The target is a thioredoxin domain-containing protein from Cystobacterineae. The site is a leucine-rich strand and neighboring helices, which mix hydrophobic and charged side chains.

Target sequence: MAVVSLDSRSFGPTLGRPGTLLIDWWARWCSPCRIFGPVFEGMAERYPDITFARVEVNGQPELVEVMGVQVLPTLMVFRDGFLLLHHVGVLLEPMLEDVIRQALALDMDEVRRKLAEYRASQARVRVGLHGV

Starting nanobody: QVQLVESGGGLVQAGGSLKVSCAASGRSISFTPMAWFRQAPGKEREFVSGIDSNGNTKYADSVKGRFTISRDNTKNTVSLQMDSLKPEDTAVYYCAATLLLYGPYTRVSDLDYWGQGTQVTVSS

Folding the sequences together gives this model.
């Protein structure tokens, strides 16, 4: 499966699809990205049911800011639109495959519940409920 | 899911060293935020040390410089090397992990999976 390049128009729709999505945040001037890129492409051939995507950061400054990307390469892993991993730096093939296996093994009902708890907790703090 | 089993606790003289280990099963912990907490008699469970998905570490001020957390991906374990032990370090030591492969780990409410604990006793 080919790695898909994302821009501001395709990012949202791609993220909104059910399933597993890996995003490589990269730039042409990023020397470590030259190491990670081939590893990412090779892994995409091994996992055809996973969406492998890239964002070239120079062309997408708004996405970079919104998603909090500060160091390259950055790998993000999503399942069903939920962020599961945010990793900074190069991952070689054994470690990238380990990431994929761990992401696929997560119980998404637990993930949904945990993230709902986080949002409820943050809302109570922002509304100023007496320390609860 | 994830099952965590601590080992290596015991009795040690003040100034001594001890290594506690946490064996994980049910999934790889290579990218899982992991933490050590401890609970002394009559006290609340408190953060000791943690390691995030990128390998960055944090330490409670009371143990900084004396304790070292490490992760061994080959053995699927997280260890806490405890040097220059003091009687105040006496506690049950708990290993804990997050559900997600990112996020905070310094508060009890941040952790989703807990081991049974291992007793560390430091005699004066």
């Amino acid at each position: 499966m080919a790695v898909v390049s994302l821009d501001s128009r395709s990012f949202g729709p791609t993220l909104g699809r059910p399933g597993t999505l890996l995003i490589d945040w990269w730039a042409r001037w990023c020397s470590p990205c030259r190491i990670f890129g081939p590893v990412f492409e090779g892994m995409a051939e091994r996992y055809p049911d996973i969406t492998f995507a890239r964002v070239e950061v120079n062309g997408q400054p708004e996405l970079v800011e919104v998603m909090g990307v500060q160091v390259l390469p950055t790998l993000m892993v999503f399942r069903d639109g939920f962020l599961l991993l945010h990793h900074v730096g190069v991952l070689l093939e054994p470690m990238l495959e380990d990431v994929i296996r761990q992401a696929l093994a997560l119980d998404m009902d637990e993930v949904r519940r945990k993230l709902a708890e986080y949002r409820a907790s943050q809302a109570r703090v922002r509304v100023g409920l007496h320390g609860v | 899911q994830v099952q965590l089993v601590e080992s290596g606790g015991g009795l040690v003289q003040a100034g001594g060293s001890l290594k506690v280990s946490c064996a994980a099963s049910g999934r790889s912990i290579s990218f899982t935020p992991m933490a050590w907490f401890r609970q002394a008699p009559g006290k609340e469970r408190e953060f000791v040390s943690g390691i995030d998905s990128n390998g960055n570490t944090k330490y409670a001020d009371s143990v900084k410089g004396r304790f070292t957390i490490s992760r061994d991906n080959t053995k699927n374990t997280v260890s806490l090397q405890m040097d220059s032990l003091k009687p105040e370090d006496t506690a049950v030591y708990y290993c804990a992990a997050t559900l997600l492969l990112y996020g905070p780990y310094t508060r009890v409410s941040d952790l989703d999976y807990w081991g049974q604990g291992t007793q560390v006793t430091v005699s004066s």

Numbering is sequential along each chain, rather than by an antibody scheme. All structures and binding changes here are predicted, not measured.

## Round 1

Do Arg27Val and Tyr102Thr give the binder better affinity than the starting design has?

No, predicted affinity is poorer. In CDR1, Arg27 grazes target Leu106, while in CDR3, Tyr102 rests against target Leu83 and Leu84 and hydrogen-bonds to the Leu83 backbone. The variant cannot be placed reliably, so its contacts are unknown.

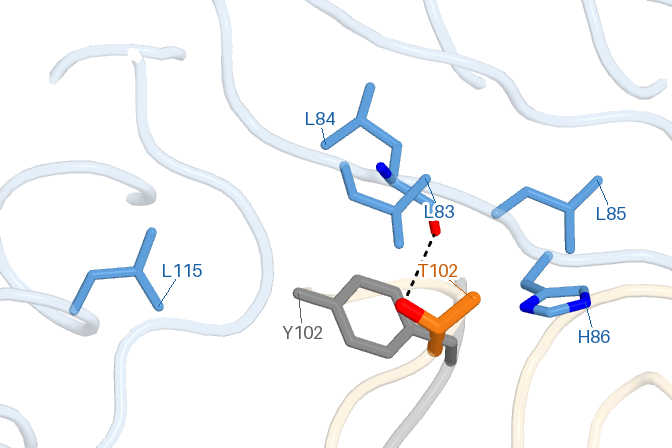
Tyr102Thr near target Leu83 to His86, with the old side chain gray, the new one orange and target residues blue. Here and below, any dashes link polar atoms that lie close in one sampled model; the text follows the consensus of the predictions, so the two can differ.

## Round 2

Would Ser28Thr with Leu99Arg be expected to raise or lower binding relative to the start?

Lower it, most likely. Ser28 hydrogen-bonds to target Asp98 and Gln102, and Leu99 lies against target Glu110, Val111 and Lys114. Arginine might repel that lysine, but no dependable structure shows this.

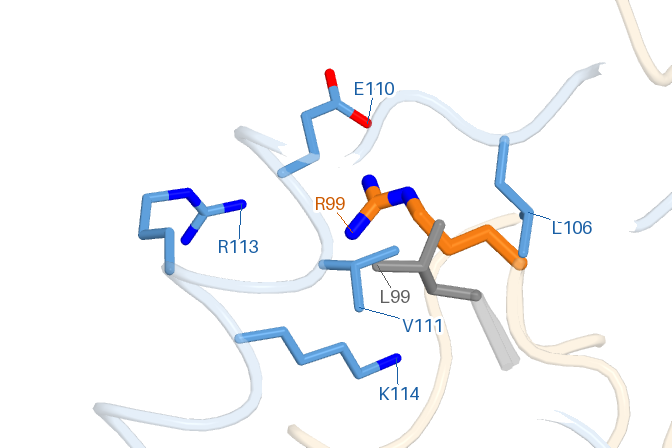
Leu99Arg near target Glu110, Val111 and Lys114.

## Round 3

May I ask whether Arg27Leu with Asn54Lys is bad news for binding?

Yes, very bad news in the prediction, so the starting design stays. Arg27 is peripheral, but Asn54 in CDR2 touches target His87 and hydrogen-bonds to the Val88 backbone. Lysine may be too long for that spot, though the new arrangement is uncertain.

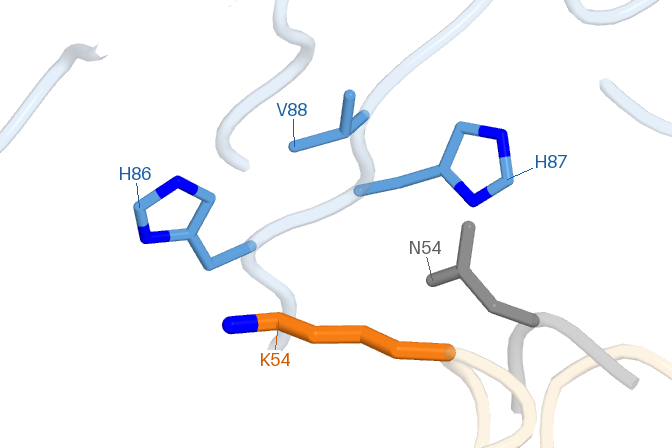
Asn54Lys near target His86, His87 and Val88.

## Round 4

How do Ser28Asp and Ser30Arg change binding?

They boost predicted binding, and both are carried forward. Each serine hydrogen-bonds to target Asp98. Arg30 instead makes a salt bridge with it and leans on target Met95, while Asp28 still touches target Gln102 but brings a like charge near Asp98. The salt bridge plausibly outweighs that repulsion, although neither edit is tested alone.

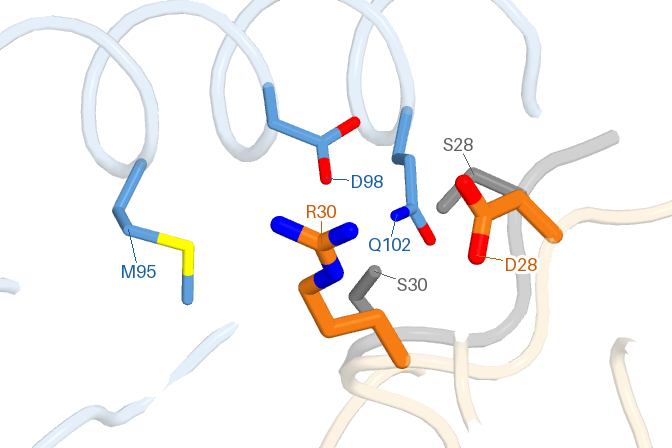
Ser30Arg and Ser28Asp near target Met95, Asp98 and Gln102.

## Round 5

Judging the Thr98His variant, does binding drop?

No, computed binding climbs, and the edit is kept. Neither threonine nor histidine at this CDR3 position touches the target consistently, so the contacts do not explain the gain.

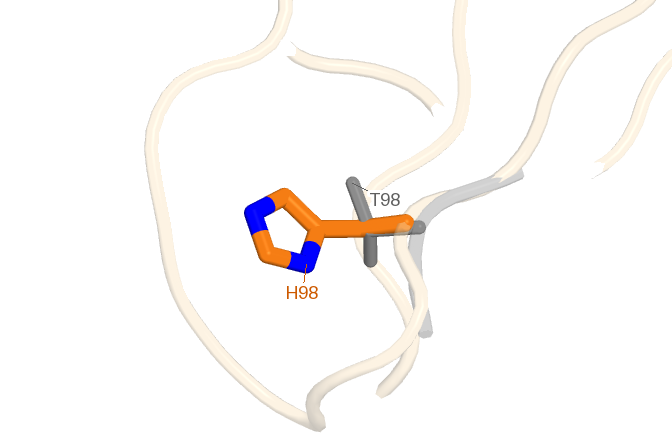
The binder's Thr98His, with no target residue close enough to draw.

## Round 6

Do Arg27Lys and Tyr113Phe give better affinity than the best design so far has?

No, far poorer predicted affinity, with no trustworthy bound structure. Phenylalanine lacks the hydroxyl that presumably makes Tyr113's hydrogen bond to target Glu110. Lysine preserves the charge of Arg27, beside target Leu106, but not its shape. Either edit could be responsible.

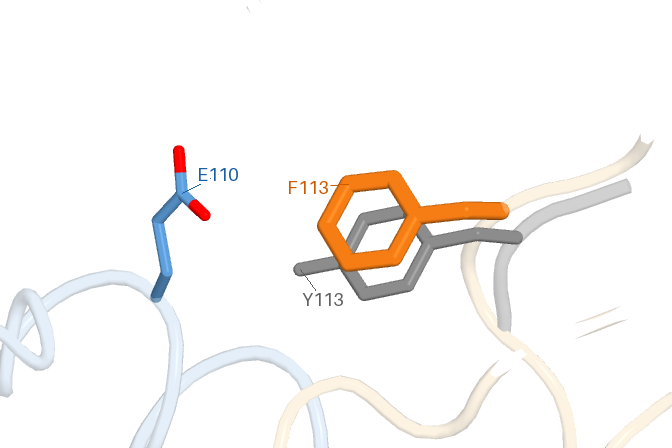
Tyr113Phe near target Glu110.

## Round 7

Would Tyr102Ser be expected to raise or lower binding?

Neither; binding likely stays about the same, and the edit is not kept. Tyrosine lies along target Leu83 to His86. Serine still touches Leu85, pairs backbone to backbone with Leu84 and hydrogen-bonds to the His86 backbone. These bonds to the target's strand seem to compensate for the lost ring.

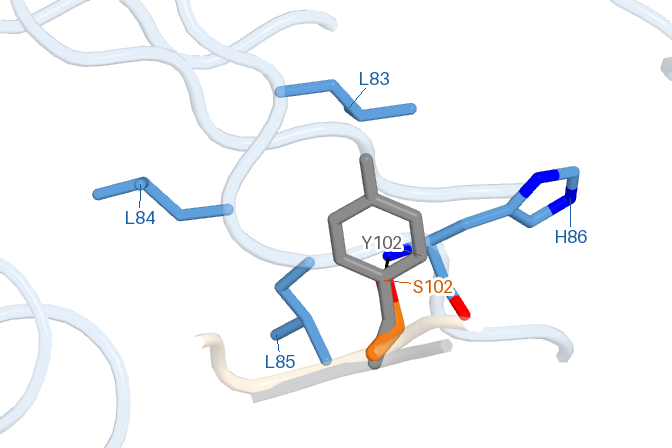
Tyr102Ser beside target Leu83 to His86.

## Round 8

Is Phe31Asn with Leu101Ile bad news for binding?

Yes, modelled binding is much weaker. Phe31 sits against target Leu85, Met95, Asp98 and Val99, a mostly oily patch that probably suits asparagine poorly. Leu101 shares a backbone hydrogen bond with target Leu84, which isoleucine, branching nearer the backbone, might disturb. The variant's placement is too uncertain to confirm either idea.

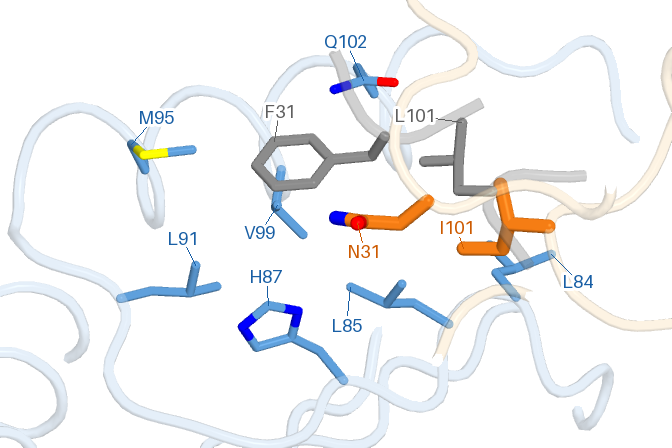
Leu101Ile and Phe31Asn near target Leu84, Leu85, Met95 and Val99.

## Round 9

Briefly, how do Phe31Asn and Leu100Pro change binding?

They severely erode predicted binding and leave no convincing complex. The ring at binder position 31 is again lost, and proline may bend CDR3 where Leu100 meets target Val111. Two losses cast suspicion on Phe31Asn without isolating it.

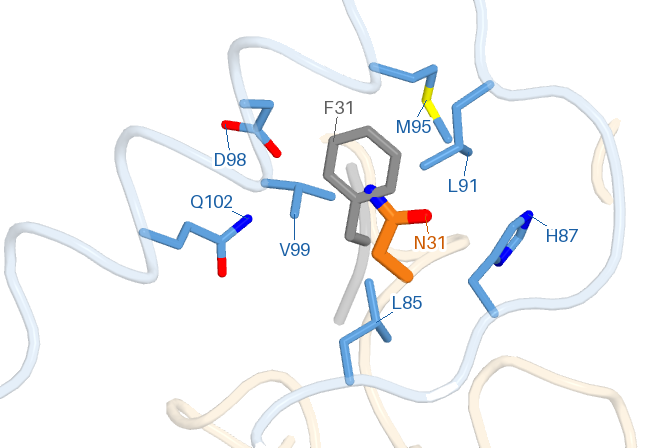
Phe31Asn near target Leu85, Met95, Asp98 and Val99.

## Round 10

With Arg27Tyr and Tyr102Leu, does binding drop?

Yes, it is predicted to drop sharply. What replaces the old contacts with target Leu106 and the Leu83 to His86 strand is unresolved. Since serine is tolerated at binder position 102, losing the ring is unlikely to be the whole explanation.

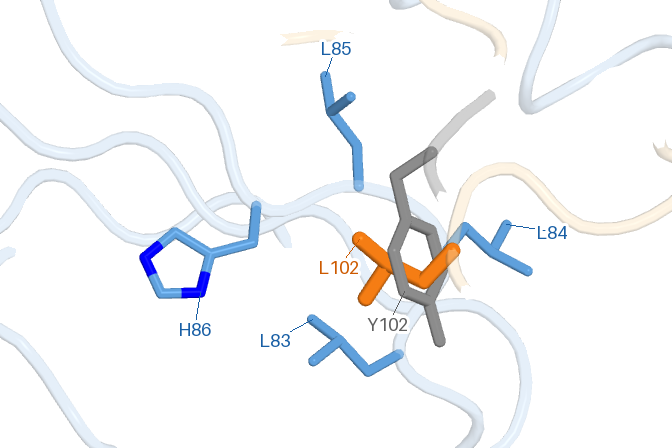
Tyr102Leu beside target Leu83 to His86.

## Round 11

Does Asn54Met give better affinity than the best design so far has?

No, computed affinity is poorer. Asparagine touches target Val88 and hydrogen-bonds to its backbone, whereas methionine simply rests against target His87. An exposed backbone group generally favors a polar partner, so the missing bond is a likely cause.

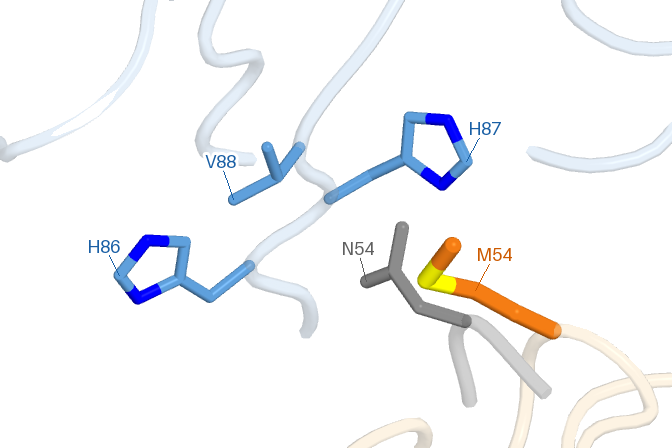
Asn54Met near target His86, His87 and Val88.

## Round 12

Would Leu100Phe be expected to raise or lower binding?

Lower it greatly, most likely. Leucine touches only target Val111, while phenylalanine also reaches target Leu84 and Leu115. Meanwhile, binder Phe31 loses touch with target Leu85. The larger ring may shift the binder, but the contacts do not readily explain so large a loss.

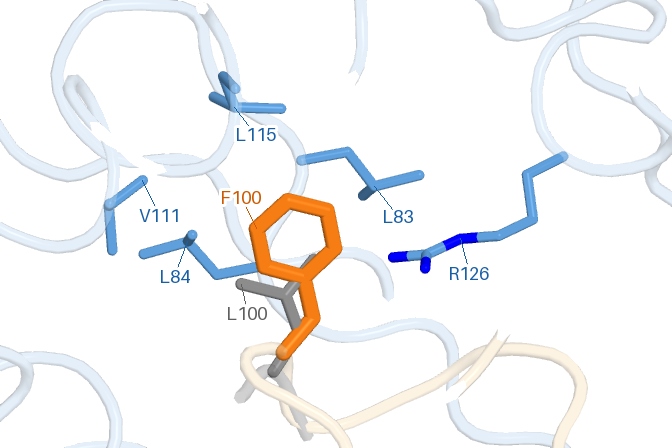
Leu100Phe near target Leu84, Val111 and Leu115.

## Round 13

May I ask whether Leu101Pro with Asp112Gly is bad news?

Yes, expected binding is far weaker, and the binder has no clear placement. Proline lacks an amide hydrogen and restricts the chain, so it could break Leu101's backbone pairing with target Leu84. Glycine also removes a negative charge that lightly touches target Lys114.

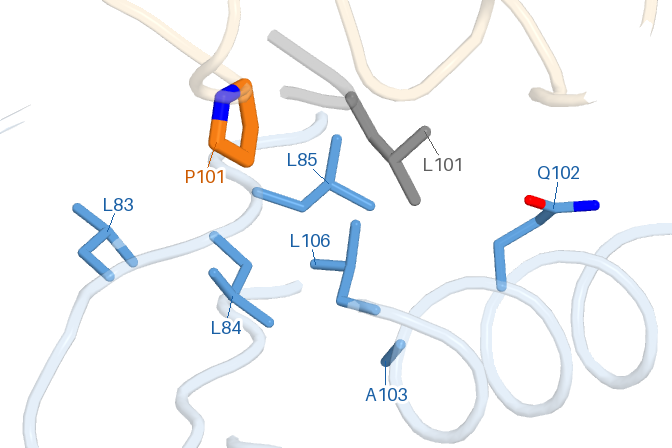
Leu101Pro near target Leu84, Leu85, Gln102 and Leu106.

## Round 14

How do Arg27Tyr and Leu101Phe change binding?

They erode modelled binding badly. Leu101 fits among target Leu85, Gln102 and Leu106, where a rigid ring may be awkward. With no reliable structure, and Arg27 also replaced beside target Leu106, the cause remains open.

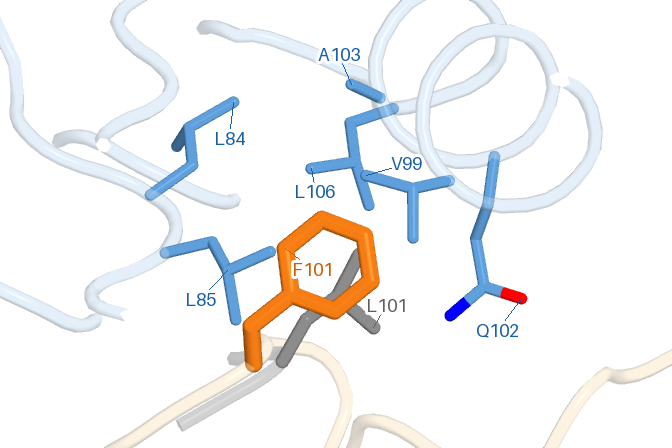
Leu101Phe near target Leu85, Gln102 and Leu106.

## Round 15

Judging Ser53Pro with Tyr102Glu, does binding drop?

Yes, predicted binding drops steeply. Ser53 only brushes target His86 and His87, but proline could reshape CDR2. Glutamate would put a charge where Tyr102 meets the target's leucines. Both explanations are tentative, since the new contacts cannot be established.

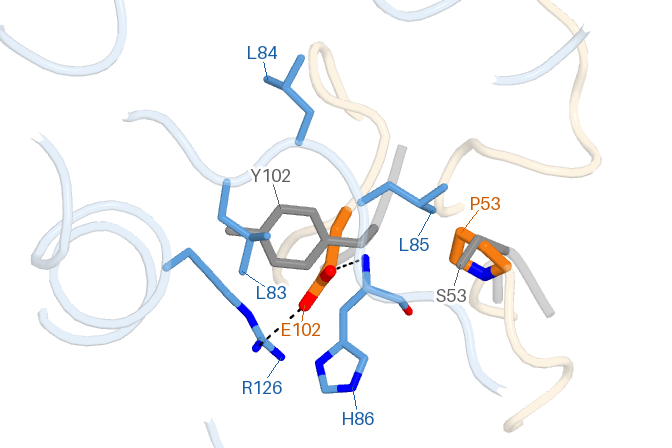
Tyr102Glu and Ser53Pro with target Leu83 to His86 and Arg126.

## Round 16

Do Leu101Met and Tyr102Ser give better affinity than the best design so far has?

Yes, predicted affinity is better, and both are kept. Met101 retains leucine's backbone bond to target Leu84 and its contacts with Leu85, Gln102 and Leu106, and now also nestles against target Leu84, Val99 and Ala103. Ser102 again trades the ring for hydrogen bonds to the target backbone at Leu84 and His86. Because Tyr102Ser alone changes little, the gain probably comes from flexible methionine filling the space between strand and helix, perhaps with help from its smaller neighbor.

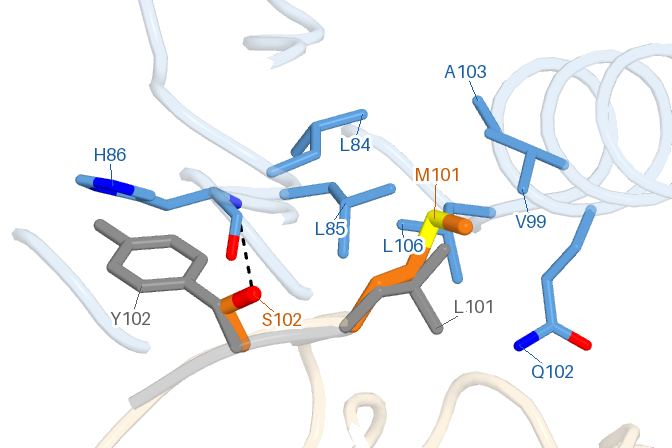
Leu101Met and Tyr102Ser near target Leu84, His86, Val99 and Ala103.

## What does this target want from a binder?

The best design overall carries Ser28Asp, Ser30Arg, Thr98His, Leu101Met and Tyr102Ser, and is predicted to bind far better than the start.

Final sequence: QVQLVESGGGLVQAGGSLKVSCAASGRDIRFTPMAWFRQAPGKEREFVSGIDSNGNTKYADSVKGRFTISRDNTKNTVSLQMDSLKPEDTAVYYCAAHLLMSGPYTRVSDLDYWGQGTQVTVSS

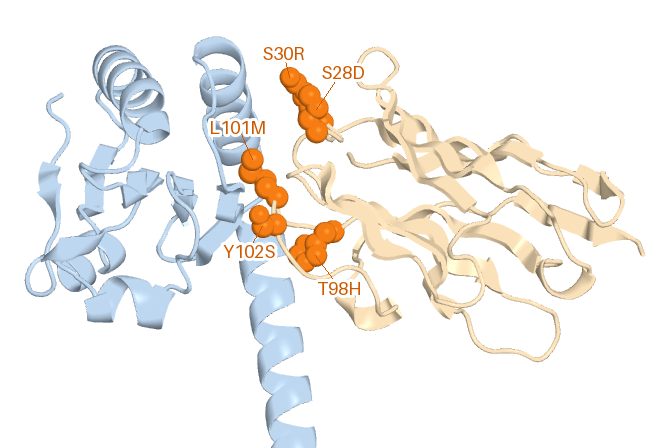
The whole final complex, with the target pale blue, the binder pale orange and side chains that differ from the start as orange spheres.

The predictions favor a CDR3 whose backbone pairs with the target's strand at Leu84, with a flexible hydrophobic side chain at binder position 101 and serine at 102. The binder's Phe31 covers target Met95 and Val99, and its Leu99 and Leu100 cover target Val111. Histidine is favored at binder position 98 for reasons the contacts do not reveal.

Around this core, the favored design matches polar partners: binder Arg30 with target Asp98, Asp112 with target Lys114, Tyr113 with target Glu110, and Asn54 with the target's Val88 backbone.

Single edits argue against methionine at binder position 54 and phenylalanine at 100, even though the latter touches more of the target. The predictions also disfavor loop prolines, asparagine at 31 and replacing Arg27, but those warnings are less certain because each comes only from paired edits.